Side-chain variants of a nanobody modelled against a Kurthia YolD-like protein

The starting design was a 119-residue nanobody that set all three of its CDR loops against a YolD-like family protein from Kurthia. All structures and binding effects described here were predicted by computation, not measured in the laboratory.

Target sequence: MKEKCFDIAFTEEEVKEFLDLMDMEPKNNRQLPHMFPMIACKFAQELYIWSSPPILRKQNCIMYETMYVNHVYHVKIYITNPIKKRHIMYVQQIIKIYDEEKCLFEGESDLIWNDISSL

Starting design: QWQLVESGGGLVQAGGSLRLSCTASGFIFSFSNFGWYRQTAGNEREWVAFIAPGGGTNYADSVKGRFTISRDNAKNTVYLQMNSLKPEDTAVYYCAADGVFGPTLPDYWGQGTPVTVSS

This is the structural model for those sequences.
């Protein structure tokens, strides 16, 4: 499995919890914070080996248009260009979030796994 | 401030059942990955079970078919139903969670709840 697709709606409660964790004040509780949709990457766990969870090195994202709570979006998460070097796997994970056919959000995560093919 | 609190441990006869609970606060629960780990004296913690935000599960071979991990997002609680218990299941059981933008190695741990299975 190299790709996961699903629909999601983000709730006001989830956004509030995120802002509290980040020690941020709410601005408009119906709009999603810029980085918040990256949290949907946590649903990508089934693309990976569970006995050795990855280490997150770096994330970047772009929100092209405002996103809202309680709106259903289509999410696509996939892996690009995996590189195996000795006992370490290096992958870039991509997330894209759509309203119908329009991509509103893109993000990338640099992940590593230690010990995925131990000798 | 986050918190993971385990309960439900105790003494039980071989072949019996226990249900462990882990109540979480200070997490975005609906997006969090949770796991159960166990530890016997003089050994490293051993992974037992895992549950993803979307409900996907996985188990260590030693517990497959006997243990069931579940979650109740309304109660911010993760469960471990342990059936057909064996003396080798005797351990301290720990609830664990990933970081905010995971999936990562478990960053957060509860205090543990002891389970003793007598023969």
């Amino acid at each position: 499995m190299k790709e996961k697709c699903f629909d999601i709606a983000f709730t006001e409660e989830e956004v509030k919890e995120f802002l509290d964790l980040m020690d941020m004040e709410p601005k408009n509780n119906r709009q999603l914070p810029h980085m918040f949709p990256m949290i949907a990457c946590k649903f990508a766990q089934e693309l990976y080996i569970w006995s050795s969870p990855p280490i997150l090195r770096k994330q970047n994202c772009i929100m092209y248009e405002t996103m809202y709570v309680n709106h259903v979006y289509h999410v696509k998460i996939y892996i690009t260009n995996p590189i195996k070097k000795r006992h370490i796997m290096y992958v870039q994970q991509i997330i894209k979030i759509y309203d119908e056919e329009k991509c509103l959000f893109e993000g990338e995560s640099d992940l590593i796994w230690n010990d995925i093919s131990s000798l | 401030q986050w918190q993971l609190v385990e309960s439900g441990g105790g003494l039980v006869q071989a072949g019996g059942s226990l249900r462990l609970s882990c109540t979480a606060s200070g997490f975005i629960f609906s997006f969090s990955n949770f796991g159960w780990y166990r530890q016997t004296a003089g050994n490293e913690r051993e992974w037992v079970a895992f549950i993803a935000p979307g409900g996907g599960t996985n188990y260590a071979d030693s517990v497959k078919g006997r243990f069931t991990i579940s979650r109740d997002n309304a109660k911010n609680t993760v469960y471990l139903q342990m059936n057909s218990l064996k003396p080798e299941d005797t351990a301290v059981y720990y609830c664990a969670a990933d970081g905010v933008f995971g999936p990562t190695l478990p960053d957060y741990w509860g205090q543990g709840t002891p389970v003793t299975v007598s023969s």

Residues were numbered sequentially along each chain, not by an antibody scheme. In the binder's CDR1, Ile28 lay against target Glu17, Phe18, Leu21 and Ile39, Ser30 hydrogen-bonded to target Glu14, and Phe31 sat among target Ile8, Phe10, Glu14, Ile39 and Phe43. In CDR2, Phe50 met target Gln45 and Trp50, Asn58 shared that tryptophan, and Pro53 rested on target Lys42 and Phe43. CDR3 held target Lys42 through a salt bridge from Asp98 and a hydrogen bond from the Gly99 backbone. Further along that loop, Phe101 reached target Phe18, Pro103 met target Gln45, and Leu105 covered target Pro53 and Ile55. Each trial edited the best binder so far, called the working design, and was compared with it.

1. Computationally, the binder carrying Phe31Ile + Asn58Asp bound very unfavorably compared with the working design. Binder Phe31 had occupied a largely hydrophobic patch, and Asn58 had lain against target Trp50. The variant could not be placed reliably, so its contacts were unknown. Either the missing aromatic ring or the added negative charge could have been responsible, and neither edit was kept.

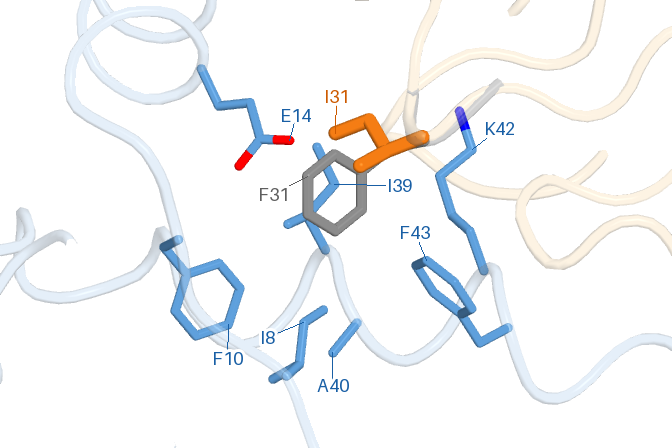
Phe31Ile overlaid on the earlier pose, with the old side chain in gray, the new one in orange, and target residues including Ile8, Phe10, Ile39 and Phe43 in blue. The close-ups each come from a single predicted structure, whose polar contacts are dashed; the text follows the consensus of the predictions, so the two can differ.

2. Bearing the Phe29Lys edit, the binder was predicted to bind the target less strongly. The CDR1 phenylalanine had made no consistent target contact, and the lysine only grazed target Glu17. Binder Val100 and Pro103 gained contact with target Leu21 and Pro54, respectively, while binder Phe50 left target Trp50. The ring may have supported the shape of its own loop, and Phe29 was retained.

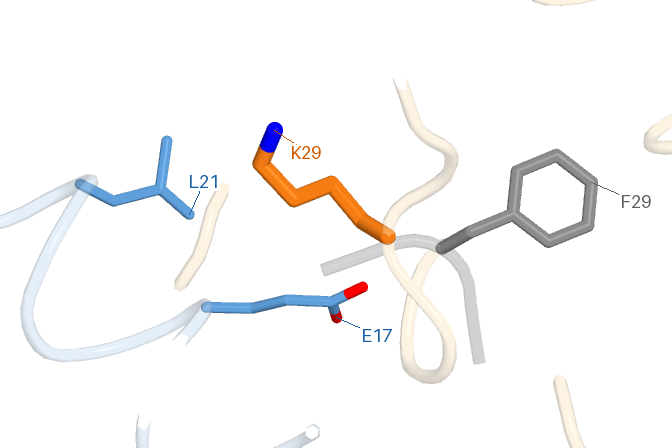
Phe29Lys beside target Glu17 and Leu21.

3. The predicted binding outcome for Gly26Tyr + Gly102Asp, relative to the working design, was a wash. Position 26 brushed target Leu21 before and after, while Asp102 only skimmed target Lys42, as the glycine had, and Leu56. Binder Phe101 gained target Ile39 and Pro103 gained target Leu56, but Leu105 lost target Ile55. Neither added side chain found a substantial partner, and the pair was set aside.

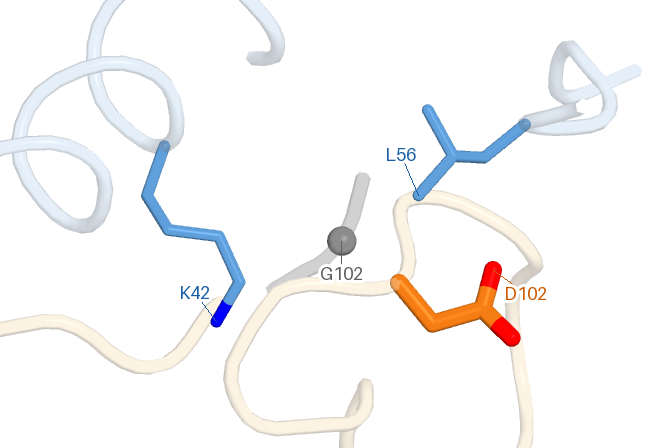
Gly102Asp with target Lys42 and Leu56.

4. Next to the working design, the Gly102Ser + Thr104Trp variant was predicted to bind about equally well. Ser102 stayed at the fringe of target Lys42, whereas Trp104 settled on target Pro53, which the threonine had scarcely reached. That contact may have been offset, since binder Phe50 parted from target Gln45 and Trp50, and binder Leu105 from target Ile55. Neither edit was carried forward.

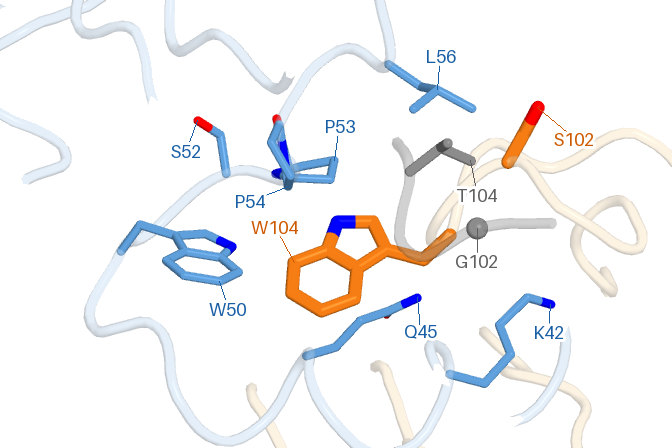
Gly102Ser + Thr104Trp with target residues including Lys42, Pro53, Pro54 and Leu56.

5. Against the target, the Gly99Ile variant performed far worse than the working design in the predictions. The backbone of this CDR3 glycine had hydrogen-bonded to target Lys42, and no dependable binding arrangement emerged after the edit. Glycine needs little room and permits backbone angles that β-branched residues resist, so isoleucine may have crowded the site or distorted the loop. Gly99 remained.

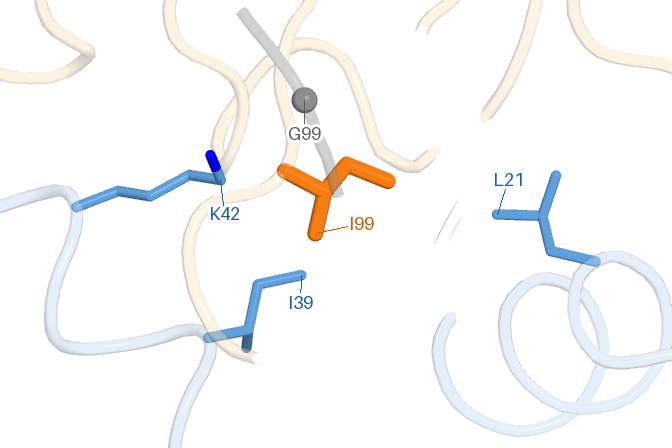
Gly99Ile with target Leu21, Ile39 and Lys42.

6. Computationally, the binder carrying Pro53Leu bound unfavorably compared with the working design. The binder's proline had rested against Lys42 and Phe43 on a target helix, but the variant's placement was too uncertain to assign contacts. Because leucine is also hydrophobic, the result suggested that proline's compact shape or its restraint of CDR2 mattered. The edit was dropped.

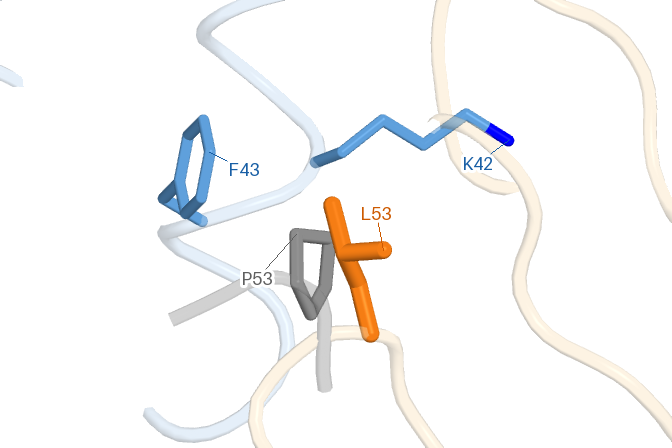
Binder Pro53Leu beside target Lys42 and Phe43.

7. Bearing the Ser30Arg edit, the binder was predicted to bind the target more strongly. Serine had offered a hydrogen bond to target Glu14, whereas arginine formed a salt bridge with it and hydrogen-bonded to the backbone of target Ala9. Binder Phe31 lost contact with target Glu14, and Pro103 gained target Pro54. Arginine's reach and positive charge appeared to suit this acidic site, and the variant became the working design.

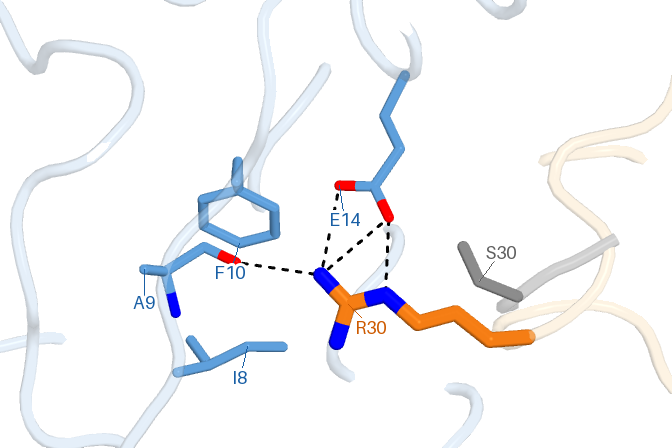
Ser30Arg with target Ile8, Ala9, Phe10 and Glu14.

8. The computed binding outcome for Ile28Arg, with the working design as the point of comparison, was a loss. Isoleucine had nestled among target Glu14, Glu17, Phe18, Leu21 and Ile39, while arginine made only glancing contact with Glu17 and Leu21. Despite the nearby glutamates, no salt bridge appeared, and the position seemed to need nonpolar packing. The edit was not kept.

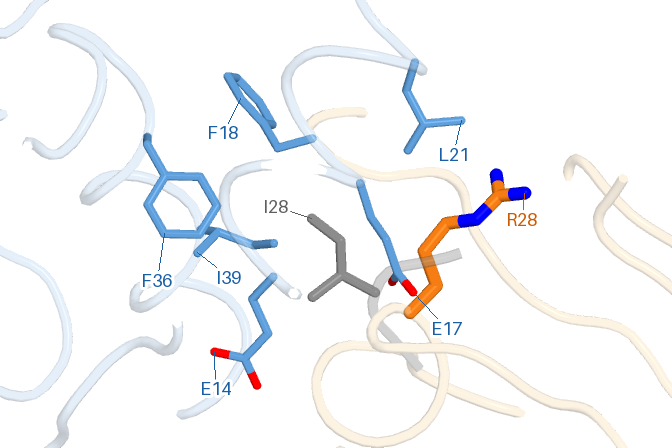
Ile28Arg among target Glu14, Glu17, Phe18, Leu21, Phe36 and Ile39.

9. Next to the working design, the Ser32Asp variant was predicted to bind the target worse. Serine had hardly touched target Lys42, and aspartate formed a salt bridge with it. Binder Phe31 also regained target Glu14, and Leu105 made a backbone hydrogen bond with target Pro54. However, the backbones of binder Phe31 and Val100 lost their hydrogen bonds to target Lys42. The new carboxylate may have competed for an already well-coordinated lysine, and Ser32 was retained.

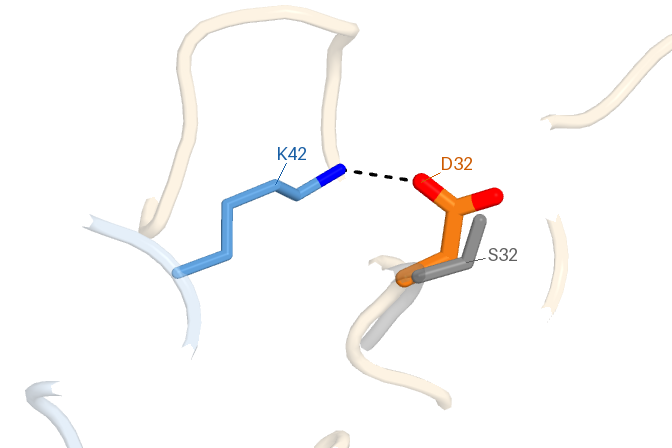
Ser32Asp beside target Lys42.

10. Against the target, the Phe31Arg variant was computed to perform far worse than the working design. Phenylalanine had contacted target Ile8, Phe10, Ile39, Ala40 and Phe43, with its backbone bonded to target Lys42. The variant had no trustworthy bound position. Burying a charge in this nonpolar patch would probably be costly, and loss of the ring could also account for trial 1. Phe31 stayed.

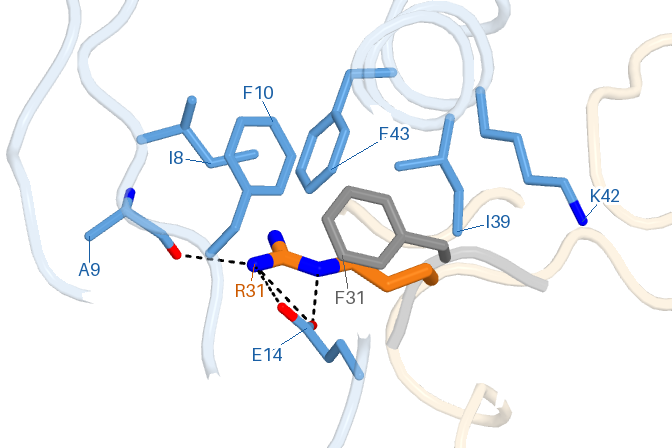
Phe31Arg with target residues including Ile8, Phe10, Ile39, Lys42 and Phe43.

11. Computationally, the binder carrying Phe50Thr bound comparably to the working design. The binder's phenylalanine had leaned on target Trp50, and the smaller threonine made no lasting target contact. This aromatic pairing therefore seemed to contribute little, unlike the packing around binder Phe31. The working design was unchanged.

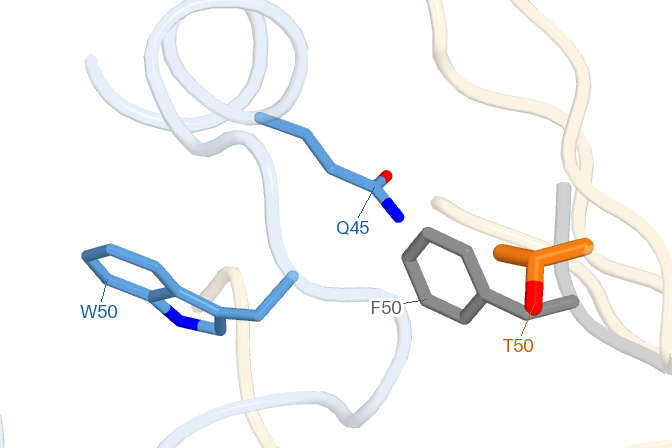
Binder Phe50Thr with target Gln45 and Trp50.

12. Bearing Phe50Arg + Gly99Thr, the binder was predicted to bind the target less strongly. Position 50 exchanged packing against target Trp50 for a hydrogen bond to target Gln45, and binder Arg30 gained target Ile8. Thr99 only brushed target Leu21, Ile39 and Lys42, and the backbone bonds from binder positions 99 and 31 to that lysine disappeared. Trial 5 made replacement of the glycine a plausible cause, although these edits were not separated. Both were discarded.

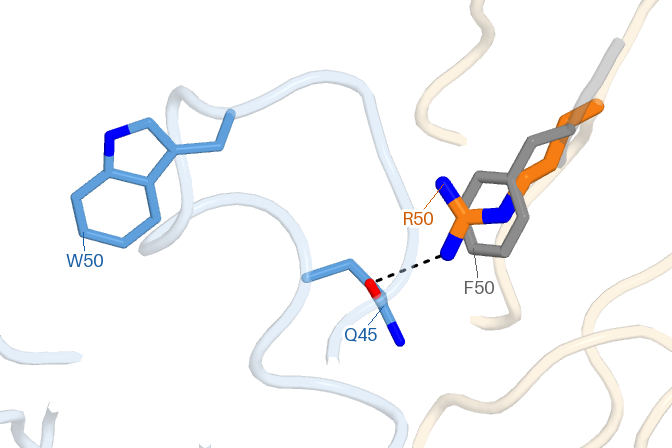
Binder Phe50Arg with target Gln45 and Trp50.

13. The predicted binding outcome for Ile28Leu + Thr104Gly, relative to the working design, was a gain. Leucine kept isoleucine's contacts with target Glu14, Phe18 and Ile39, but not Glu17 or Leu21. Gly104 gave up threonine's packing against target Leu56 and merely grazed target Pro53, while binder Pro103 took up the Leu56 contact. Glycine may have let CDR3 settle differently, but this trial could not apportion the benefit. Both edits entered the working design.

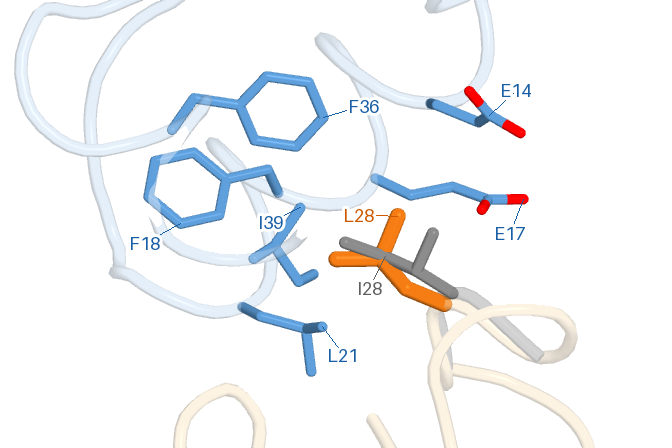
Ile28Leu among target Glu14, Glu17, Phe18, Leu21, Phe36 and Ile39.

14. Next to the working design, the Val100Pro variant was predicted to bind the target worse. Valine had lain against target Phe18 and Leu21 and hydrogen-bonded through its backbone to target Lys42. Proline preserved only the Leu21 contact, perhaps because its ring constrained the backbone unsuitably. A new contact between binder Pro103 and target Leu111 evidently did not compensate, and Val100 was kept.

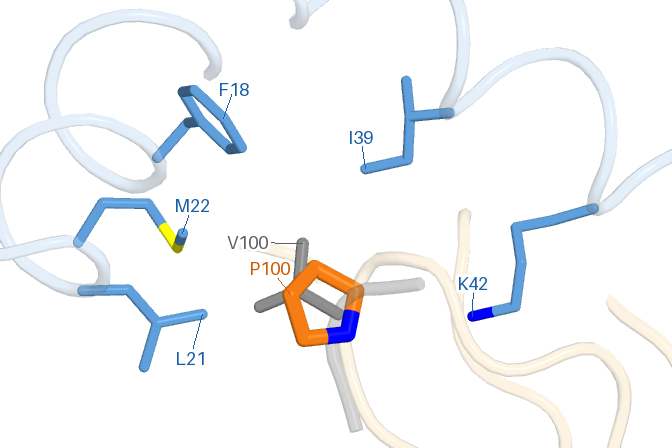
Val100Pro with target Phe18, Leu21, Met22, Ile39 and Lys42.

15. Against the target, the Gly102Thr variant performed better than the working design in the predictions. Glycine had lightly touched target Lys42, and threonine had no persistent target contact, so direct interactions did not explain the result. Binder Val100 gained target Met22 and Phe101 exchanged target Ile39 for Gln59, while Pro103 left target Leu56 and Phe31 lost its backbone bond to target Lys42. Threonine may have reshaped CDR3, although aspartate and serine here had brought no benefit in earlier, paired edits. The variant became the working design.

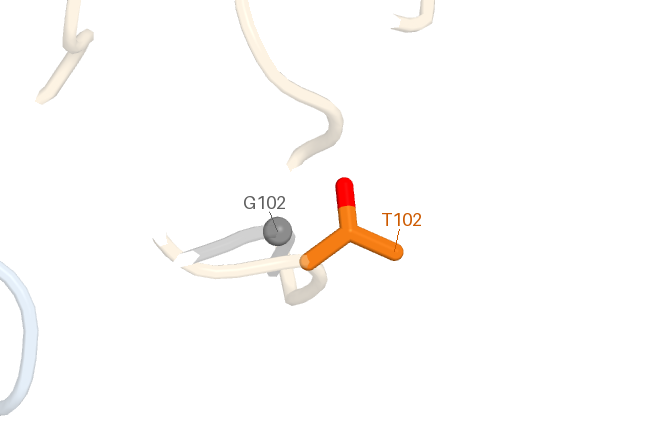
Gly102Thr, with no target residue near enough to be drawn.

16. Computationally, the binder carrying Leu28Ile bound comparably to the working design. Both isomers contacted target Glu14, Glu17, Phe18 and Ile39, with leucine also reaching Phe36 and isoleucine Leu21. Binder Phe31 recovered its backbone bond to target Lys42. The equivalence pointed toward Thr104Gly as the useful edit in trial 13, though the background had since changed. Leu28 stayed.

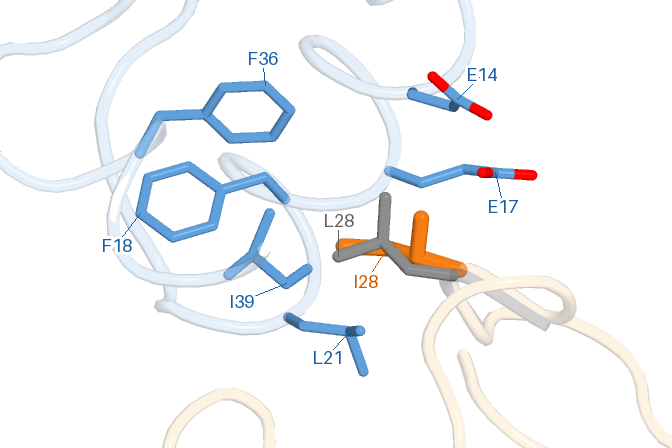
Leu28Ile among target Glu14, Glu17, Phe18, Leu21, Phe36 and Ile39.

17. Bearing the Arg30Ser edit, the binder was predicted to bind the target much less strongly. The salt bridge to target Glu14 and the hydrogen bond to the target Ala9 backbone vanished, leaving serine in faint contact with target Phe43. Binder Phe101 also lost target Gln59. This reversal supported the reading of trial 7 that arginine anchored CDR1, and Arg30 was retained.

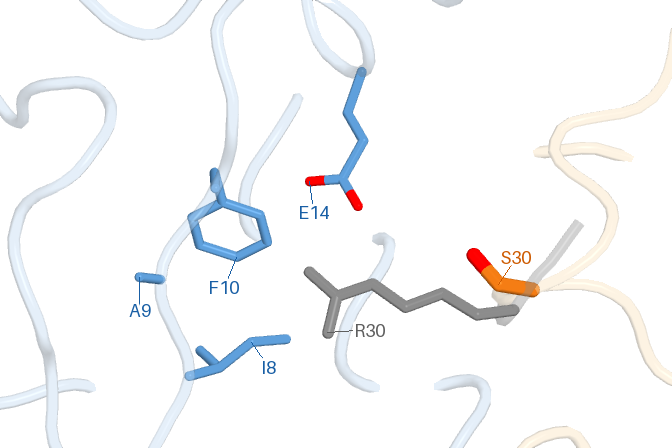
Arg30Ser with target Ile8, Ala9, Phe10 and Glu14.

18. The computed binding outcome for Asn33Leu, with the working design as the point of comparison, was a loss. The CDR1 asparagine had hydrogen-bonded to target Gln45, whereas leucine could only rest against it. Binder Asp98 acquired a hydrogen bond to that glutamine and Phe31 met target Glu14, but Val100 lost target Met22. A polar amide appeared to suit the site better than a similarly sized hydrocarbon, and Asn33 remained.

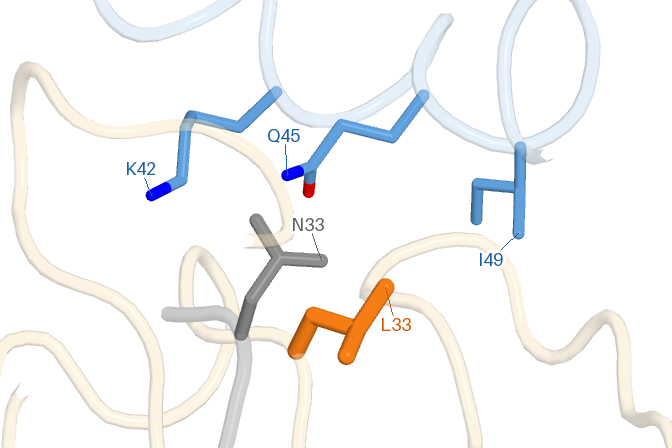
Asn33Leu with target Lys42, Gln45 and Ile49.

19. Next to the working design, the Leu105Tyr variant was predicted to bind the target worse. Leucine had fitted against Pro53 in a target loop, which tyrosine scarcely touched despite its greater size. The rigid aromatic ring may have been unable to occupy the same space, and the edit was not adopted.

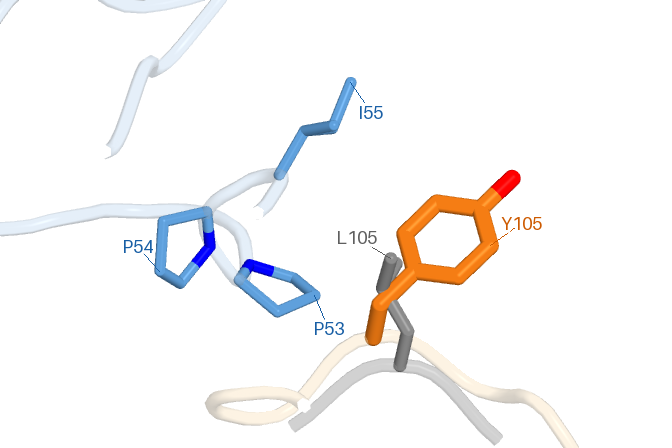
Leu105Tyr with target Pro53, Pro54 and Ile55.

The highest-ranked design in the series was that of trial 15, which carried Ile28Leu + Ser30Arg + Gly102Thr + Thr104Gly. It was predicted to bind far better than the starting design, and its interface was modelled with confidence.

Final design: QWQLVESGGGLVQAGGSLRLSCTASGFLFRFSNFGWYRQTAGNEREWVAFIAPGGGTNYADSVKGRFTISRDNAKNTVYLQMNSLKPEDTAVYYCAADGVFTPGLPDYWGQGTPVTVSS

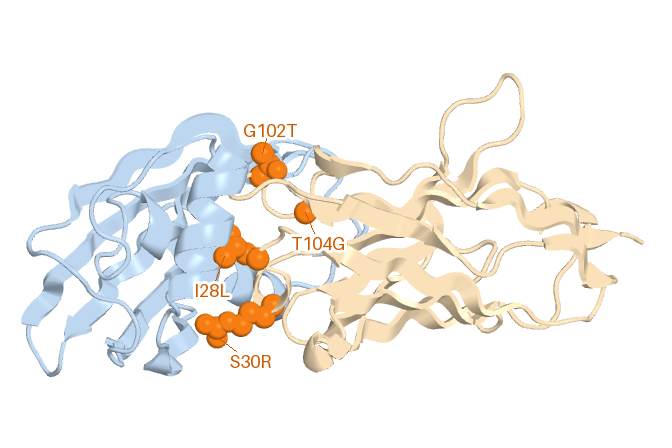
The final complex, with the target in pale blue, the binder in pale orange, and the side chains that differ from the start as orange spheres.

Taken together, the predictions favored a binder that covered the target's hydrophobic helical surface while satisfying target Glu14, Lys42 and Gln45. In CDR1, this meant leucine or isoleucine at position 28 against target Phe18 and Ile39, and phenylalanine at 31 among target Ile8, Phe10, Ile39 and Phe43. Beside them, the long, positively charged arginine at 30 engaged target Glu14 and the Ala9 backbone, and a polar asparagine at 33 bonded to target Gln45. In CDR2, proline was preferred to leucine at 53, whereas the ring at 50 appeared dispensable.

In CDR3, the favored arrangement surrounded target Lys42 with binder Asp98 and the backbones of Gly99 and Val100. Nonpolar side chains supplied the packing, with Val100 on target Phe18, Leu21 and Met22, Phe101 on target Phe18, Met35, Met38 and Gln59, and Leu105 on target Pro53. Binder Asp98 and Phe101 were never varied, so their roles rested on contacts alone. Threonine at 102 and, less certainly, glycine at 104 seemed to help through loop shape. The predictions argued against positive charge at binder positions 28, 29 and 31, an extra carboxylate at 32, a nonpolar replacement at 33, branched side chains at 99, proline at 100 and tyrosine at 105.